# A nanobody against a four-helix bundle protein

The target was a four-helix bundle protein from Candidatus Uhrbacteria, possibly a single domain of it.

Target sequence: MFVEPYKNLLVWQKANELRRMIFQLTQPLEKNHRRLASQMQAAARSVPQNIAEAYKKGQLGTLIQATKVSGGSLEELLEDLEDCQEDGIIDPEKCAAALKNGRNTKYFIDRYLVGLIKKQASGTWKSRWNPK

Starting nanobody, numbered sequentially rather than by an antibody scheme: QVQLVETGGGLVQAGGSLRLSCATSGFTISGKWTGWYRQAPGKERELVASILSGDEKVYADSVKGRFTISRDNAKNTISLEMNSLKPDDTAVYYCNIARGYSPGSQNWGQGTQVTVSS

Predicted starting complex, target first:
């Protein structure tokens, strides 16, 4: 059974875990907070999607930039989660769990970026990931 | 409206210094992934320095110890202090602040030319 190589990335796995969590916890918002639910779901989807798409292209510079964009989407999602917590419109325990997962994903993004940037700087990235 | 404007480039002798500035408007830069990139003729754009989400700074090995990236949240600016400049540092320098949901929606400014003469 073939598994796409990007699915072995810890950063992608954490981001995808968050995406699934956000999908579930935003379902109750669909009735009275539909625009917010749609925005949170879009942000959550983009985090793993940007990494996956850039990873498949195999260009290191593209992957560094796409991973940074995933970080930006994650930051926006964390702001929305904090607002939901303050406004009391999501179950507090589920919101706290999502915030914890989001902060973990943020950490993995930064660790992944540090590793990618070091490979760019050292020139050791002349393999299948080295862009032109 | 989000805008990025790079300034501070110019012609400088090897061993000299320059300070690049990136003025941003239309959003706050605090907590965002930011960076300076450069592109020399015939080469691909490369990352020079970046500030990650936790204020962690990362540098390309070629500039480490010579360049310092900084962020001023009050002025909404990102700066690059460049010391001990070498001819190999000659390039157009761009700042970027990651935002939006896709790489295709990223804003890049015009850049600022840095030319280091021997």

All structures and binding outcomes here were computed, not measured.

## W33Y+V58L

The binder's Trp33, in CDR1, lay against target Lys68, Gly71, Lys106, Ile109, Asp110 and Leu113 and hydrogen-bonded to Asp110. Val58, in CDR2, touched target Ile117. W33Y+V58L made predicted binding stronger, and this mutant became the best design so far.

Tyr33 kept the hydrogen bond but no longer met target Lys106 or Ile109, while Leu58 also reached target Val114. A slimmer ring and wider hydrophobic cover may both have helped, despite a lost backbone hydrogen bond between binder Leu47 and target Gln120.

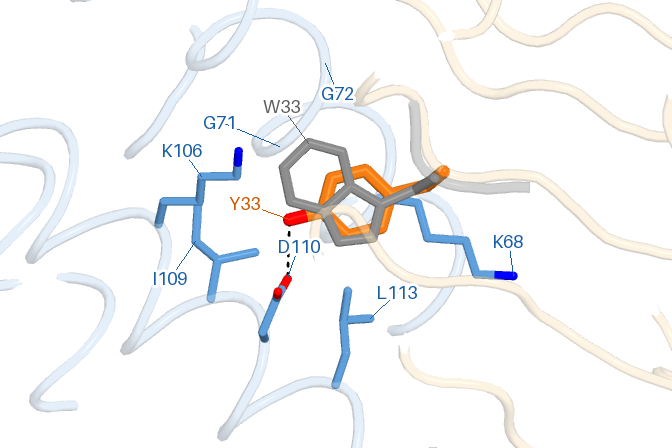
W33Y near target Lys68, Asp110 and Leu113, with the old side chain gray, the new one orange and target residues blue. Dashes in these pictures mark polar contacts in a single prediction; the text counts only contacts that most of the models share.

## S53E

The binder's Ser53, in CDR2, touched target Lys106 and hydrogen-bonded to Asp110. Binding was modelled for S53E, which hurt it severely. No reliable complex emerged, plausibly because a carboxylate cannot donate that bond and would repel Asp110.

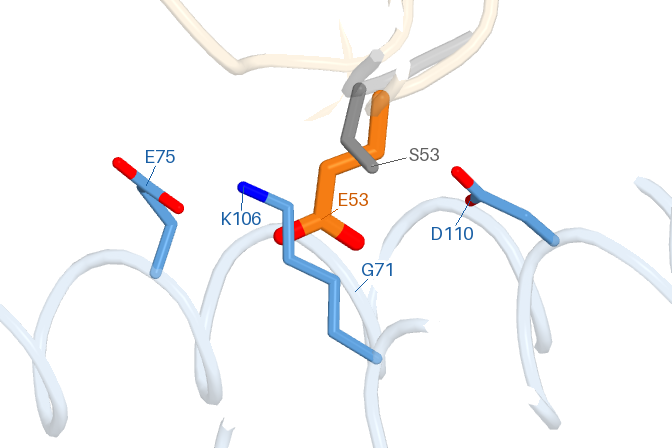
S53E, overlaid on the earlier pose, near target Lys106 and Asp110.

## G100Y

The binder's Gly100, in CDR3, only grazed target Val69, Ser73 and Glu76. With G100Y, predicted binding came out weaker than for the best design so far. The ring met target Ala43, Ser73 and Glu76, but binder Tyr101 lost target Ala42 and Ala43, and binder Gln106 lost Val69. The tyrosine seemed to gain its place at its neighbors' expense.

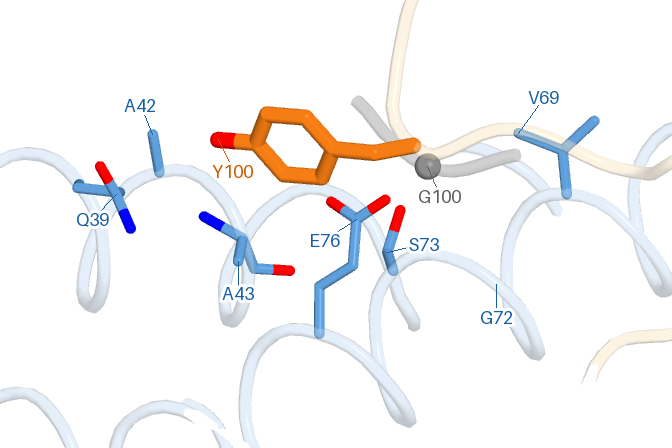
G100Y near target Ala43, Ser73 and Glu76.

## Y33L+E56S

The binder's Tyr33 rested on target Lys68, Gly71 and Leu113 and hydrogen-bonded to Asp110. Glu56, in CDR2, formed a salt bridge with target Arg111. Once Y33L+E56S was in the sequence, predicted affinity was far lower, and the binding mode became uncertain. Both polar interactions were removed together, so their shares could not be separated.

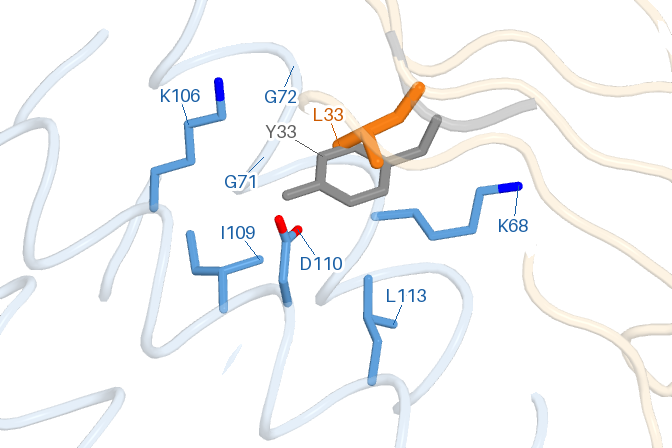
Y33L near target Lys68, Asp110 and Leu113.

## K32Y

The binder's Lys32, in CDR1, made only glancing contact with target Glu79. With K32Y, predicted binding improved, and the edit was carried forward.

Tyr32 lay across target Gly72 and Glu75. Binder Gly31 gained a backbone hydrogen bond to target Lys106, which Tyr33 now touched too. A helical glycine leaves room for a flat ring, and filling it probably seated the loop better.

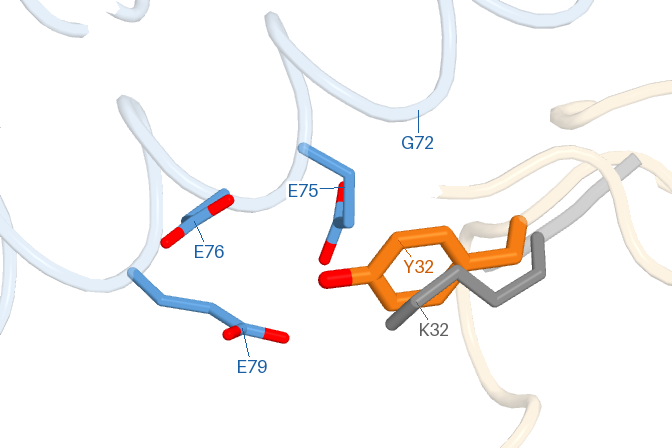
K32Y near target Gly72, Glu75 and Glu79.

## S53D

The binder's Ser53 still touched target Lys106 and hydrogen-bonded to Asp110. S53D greatly weakened predicted binding, leaving no trustworthy placement. The shorter acid failed as glutamate had, consistent with repulsion from Asp110 outweighing any attraction to Lys106.

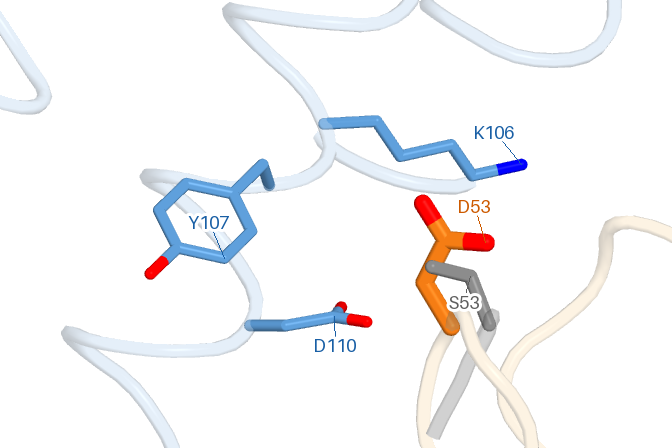
S53D, overlaid on the earlier pose, near target Lys106 and Asp110.

## L52R

The binder's Leu52, in CDR2, sat against target Asp110 and Leu113. L52R made predicted binding much weaker, with no dependable docking. Although arginine could in principle pair with Asp110, a long, charged side chain was probably a poor fit beside Leu113.

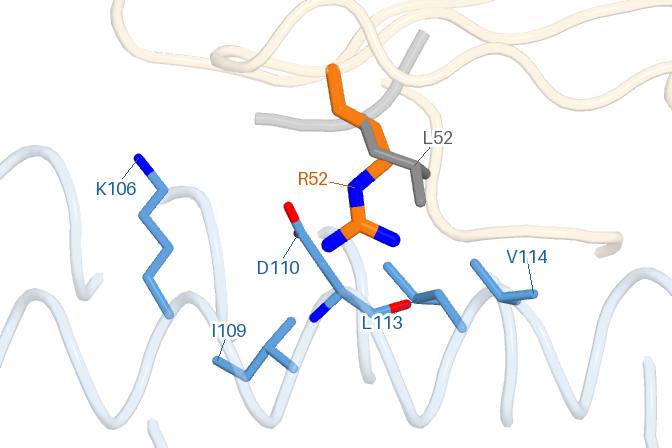
L52R, overlaid on the earlier pose, near target Asp110 and Leu113.

## A98S+Q106D

In CDR3, the binder's Ala98 touched target Lys68 and Val69, while its Gln106 touched Val69 and hydrogen-bonded to target Gln65. Binding was modelled for A98S+Q106D, which hurt it.

Both new residues kept those contacts, but binder Tyr101 lost its backbone hydrogen bond to target Asn50, and binder Pro103 left target Ala66. Either edit may have disturbed the loop.

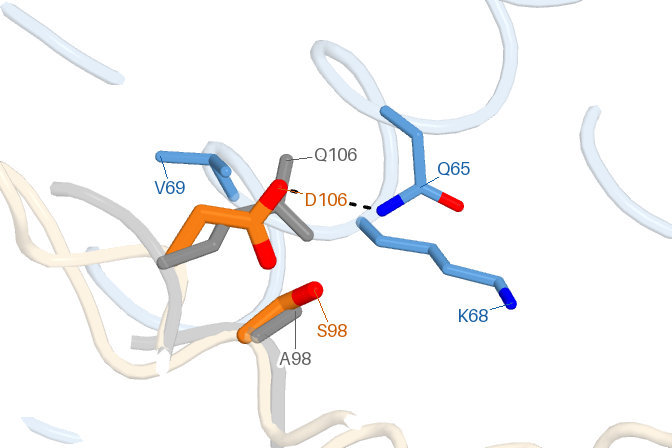
A98S+Q106D near target Gln65, Lys68 and Val69.

## S53L+L58F

The binder's Ser53 hydrogen-bonded to target Asp110, and Leu58 covered target Val114 and Ile117. With S53L+L58F, predicted binding came out far weaker than for the best design so far.

The binder shifted, neither new residue held a lasting contact, and binder Gly31 and Tyr32 lost their partners. The missing hydroxyl, the bulkier ring or both could have been responsible.

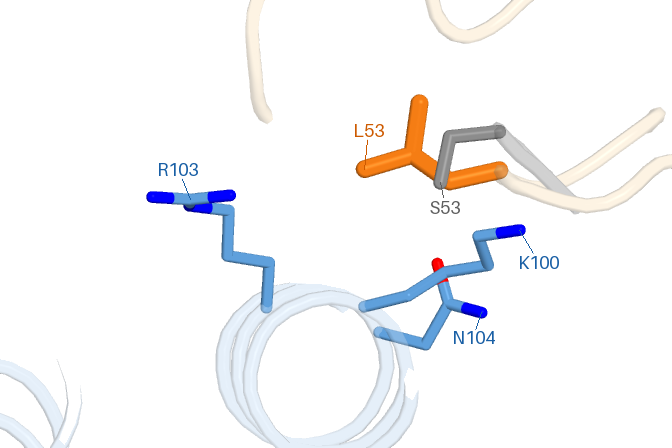
S53L, with the old binder overlaid on the new pose, near target Lys100, Arg103 and Asn104.

## Y33F+G100F

The binder's Tyr33 hydrogen-bonded to target Asp110, and Gly100 made a backbone hydrogen bond to target Ser73. Once Y33F+G100F was present, predicted affinity fell sharply and the complex could not be placed reliably. Phe33 lacked a hydroxyl for Asp110, but a ring at binder position 100 had already fared poorly, so either edit was suspect.

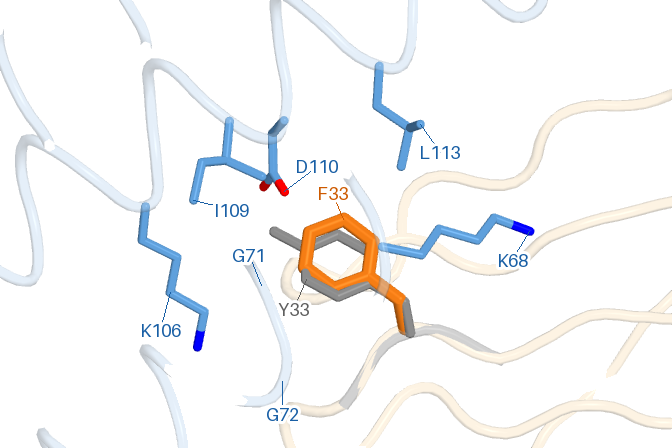
Y33F near target Lys68, Asp110 and Leu113.

## Y33K

The binder's Tyr33 spanned the target from Lys68 and Gly71 to Lys106, Ile109, Asp110 and Leu113. Under Y33K, predicted binding suffered badly, and no convincing arrangement was found. Lysine might complement Asp110, but it offered no broad ring and probably brought positive charge too near the target's lysines.

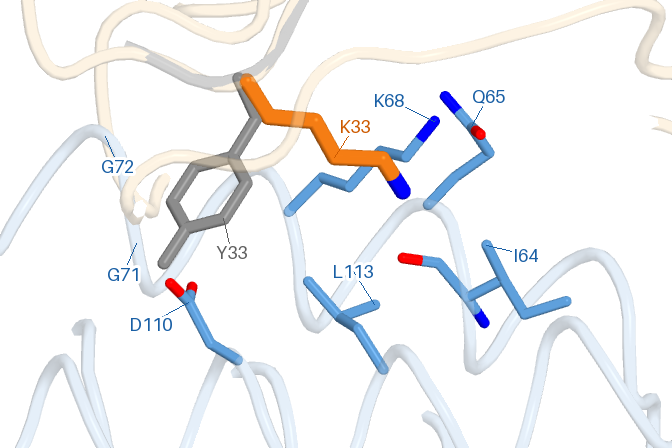
Y33K, overlaid on the earlier pose, near target Lys68, Asp110 and Leu113.

## L58G+A98N

The binder's Leu58 covered target Val114 and Ile117, and Ala98 touched target Lys68 and Val69. L58G+A98N greatly weakened predicted binding.

Gly58 held no stable contact, and Asn98 kept only Lys68. Binder Tyr101 and Ser102 gained hydrogen bonds to target Glu76, while the loop lost those to target Ser73 and Asn50. The new bonds apparently could not offset the uncovered hydrophobic patch and altered loop contacts.

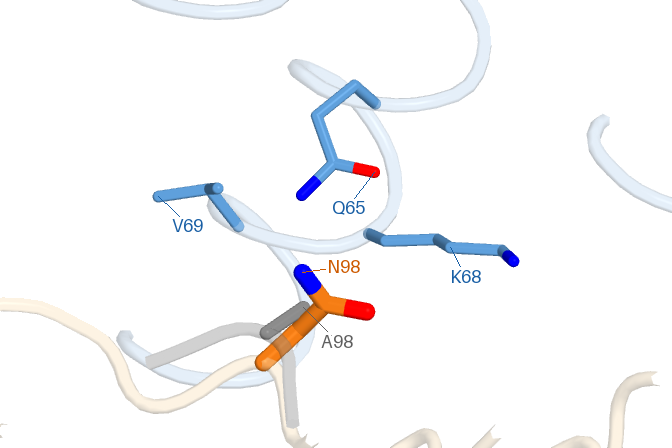
A98N near target Gln65, Lys68 and Val69.

## Y33W

This edit restored the starting residue where the binder's Tyr33 bridged the target helices and hydrogen-bonded to Asp110. Y33W made predicted binding much weaker.

Trp33 touched only target Lys68 and Leu113. Hydrogen bonds from binder Gly31, Tyr37 and Ser50 to target Lys106, Gln65 and Lys68, respectively, also disappeared. Tryptophan had fitted the starting design, so its bulk may have suited the edited surroundings less well.

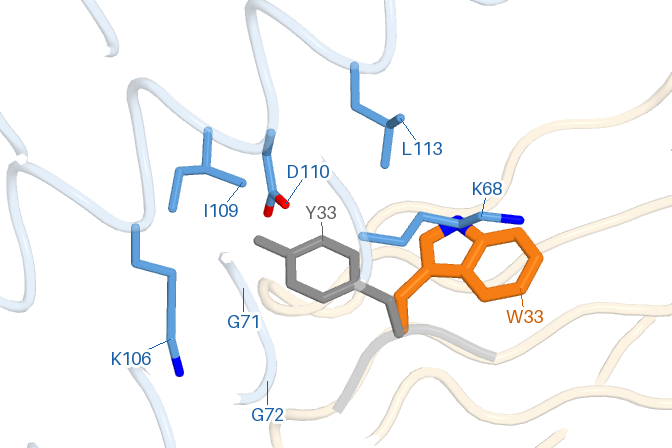
Y33W near target Lys68, Asp110 and Leu113.

## E56S

The binder's Glu56 formed a salt bridge with target Arg111. Binding was modelled for E56S alone, which hurt it. Ser56 found no consistent partner, apparently giving up the bridge for nothing. The decline was milder than with Y33L+E56S, suggesting that Y33L had added damage there.

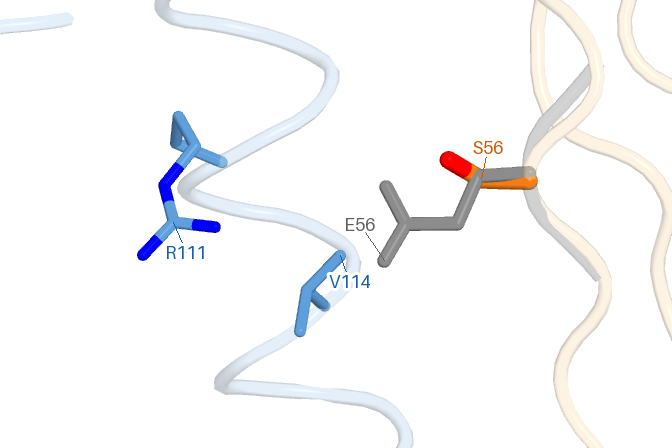
E56S near target Arg111 and Val114.

## G100R+Q106N

The binder's Gly100 made a backbone hydrogen bond to target Ser73, and its Gln106 contacted target Gln65 and Val69. With G100R+Q106N, predicted binding came out stronger than for the best design so far, and both edits were kept.

Arg100 lay against target Ala43 and Ser73 and formed a salt bridge with Glu76. Binder Asn106 made no persistent contact, and binder Tyr101 and Pro103 lost contacts. The charge pairing, which tyrosine could not supply, may have outweighed these losses, though neither edit was tested alone.

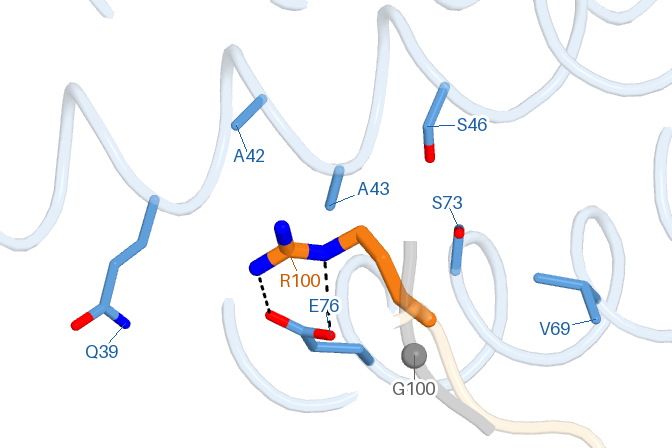
G100R near target Ala43, Ser73 and Glu76.

## E56I

The binder's Glu56 was still paired with target Arg111. Once E56I was in the sequence, predicted affinity was higher, and the edit was retained.

Ile56 merely brushed target Val114, while binder Leu52 lost contact with target Asp110 and Ser53 with target Lys106. The contacts did not explain the gain. Isoleucine may have suited the edge of the hydrophobic patch better than serine had, although the two were tested in different backgrounds.

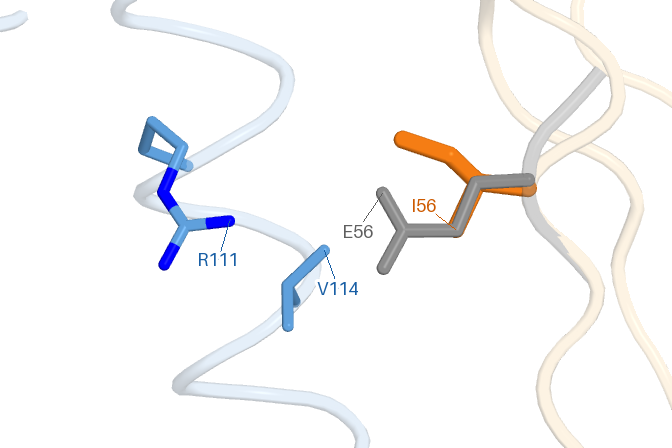
E56I near target Arg111 and Val114.

## L58F+Y101P

The binder's Leu58 covered target Val114 and Ile117, and Tyr101, in CDR3, leaned on target Val69. With L58F+Y101P, predicted binding suffered heavily, and no credible complex formed. Proline may have distorted the loop, but both mutants containing Phe58 did badly, so blame remained open.

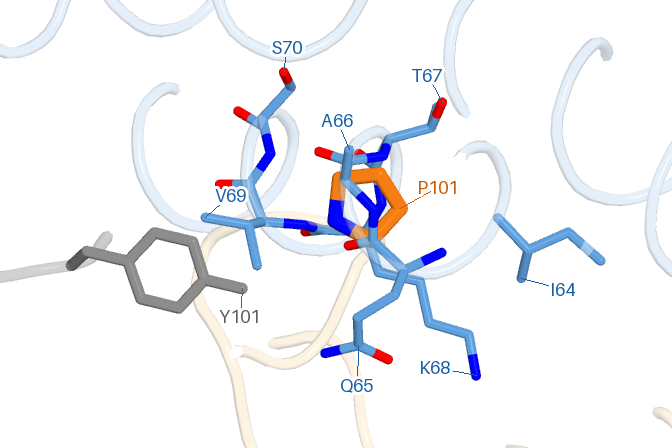
Y101P, overlaid on the earlier pose, near target Ala66, Lys68 and Val69.

## S53W

The binder's Ser53 hydrogen-bonded to target Asp110. S53W weakened predicted binding. The indole reached target Gly71, Leu74, Lys106 and Asp110, but the hydrogen bond vanished, and binder Gly31 and Tyr33 lost hold of target Lys106. Extra surface seemed a poor exchange for a small, well-placed donor.

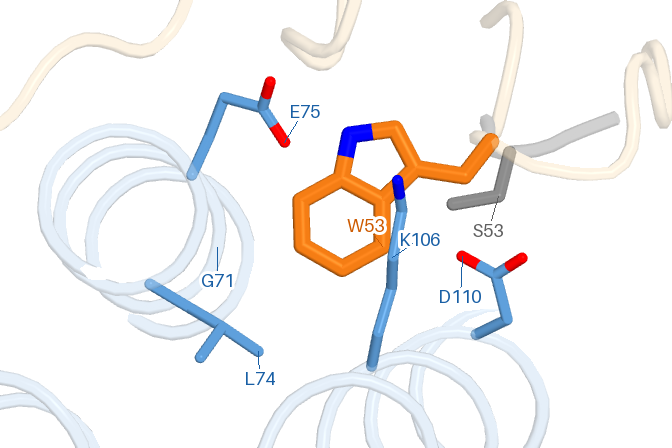
S53W near target Gly71, Leu74, Lys106 and Asp110.

## The final design and the target's preferences

The best design overall carried K32Y+W33Y+E56I+V58L+G100R+Q106N. It was predicted to bind far better than the start, through a confidently modelled interface.

Final sequence: QVQLVETGGGLVQAGGSLRLSCATSGFTISGYYTGWYRQAPGKERELVASILSGDIKLYADSVKGRFTISRDNAKNTISLEMNSLKPDDTAVYYCNIARRYSPGSNNWGQGTQVTVSS

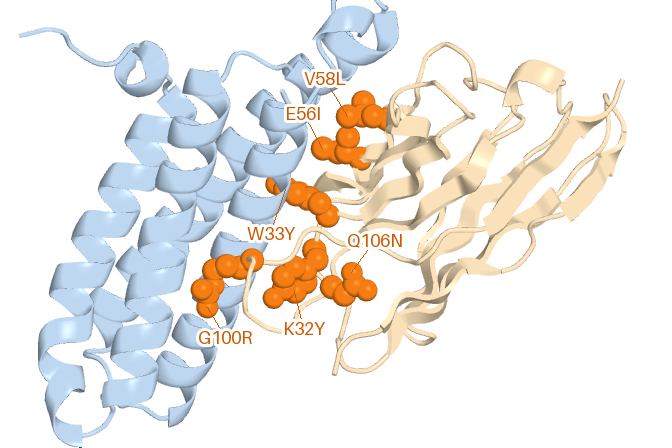
The final complex, with the target pale blue, the binder pale orange and side chains differing from the start as orange spheres.

The predictions favored an interface centered on target Asp110, hydrogen-bonded by the binder's Tyr33 and Ser53. Tyrosine, with both ring and hydroxyl, did best at position 33, and every replacement of the small serine did worse. Binder Tyr32 covered target Gly72 and Glu75 and hydrogen-bonded to Glu79, while the unedited Tyr37 and Ser50 engaged target Lys68.

The target's Leu113, Val114 and Ile117 favored medium-sized aliphatic partners, namely leucines at binder positions 52 and 58. Isoleucine at nearby position 56 made the salt bridge to target Arg111 dispensable. In CDR3, arginine at position 100, tested with Asn106, complemented target Glu76.

The predictions argued against acids or bulk at binder position 53, arginine at 52, lysine or tryptophan at 33, serine at 56 and tyrosine at 100. Glycine or phenylalanine at 58, polar residues at 98 and proline at 101 appeared only in losing pairs, so the case against them was less certain.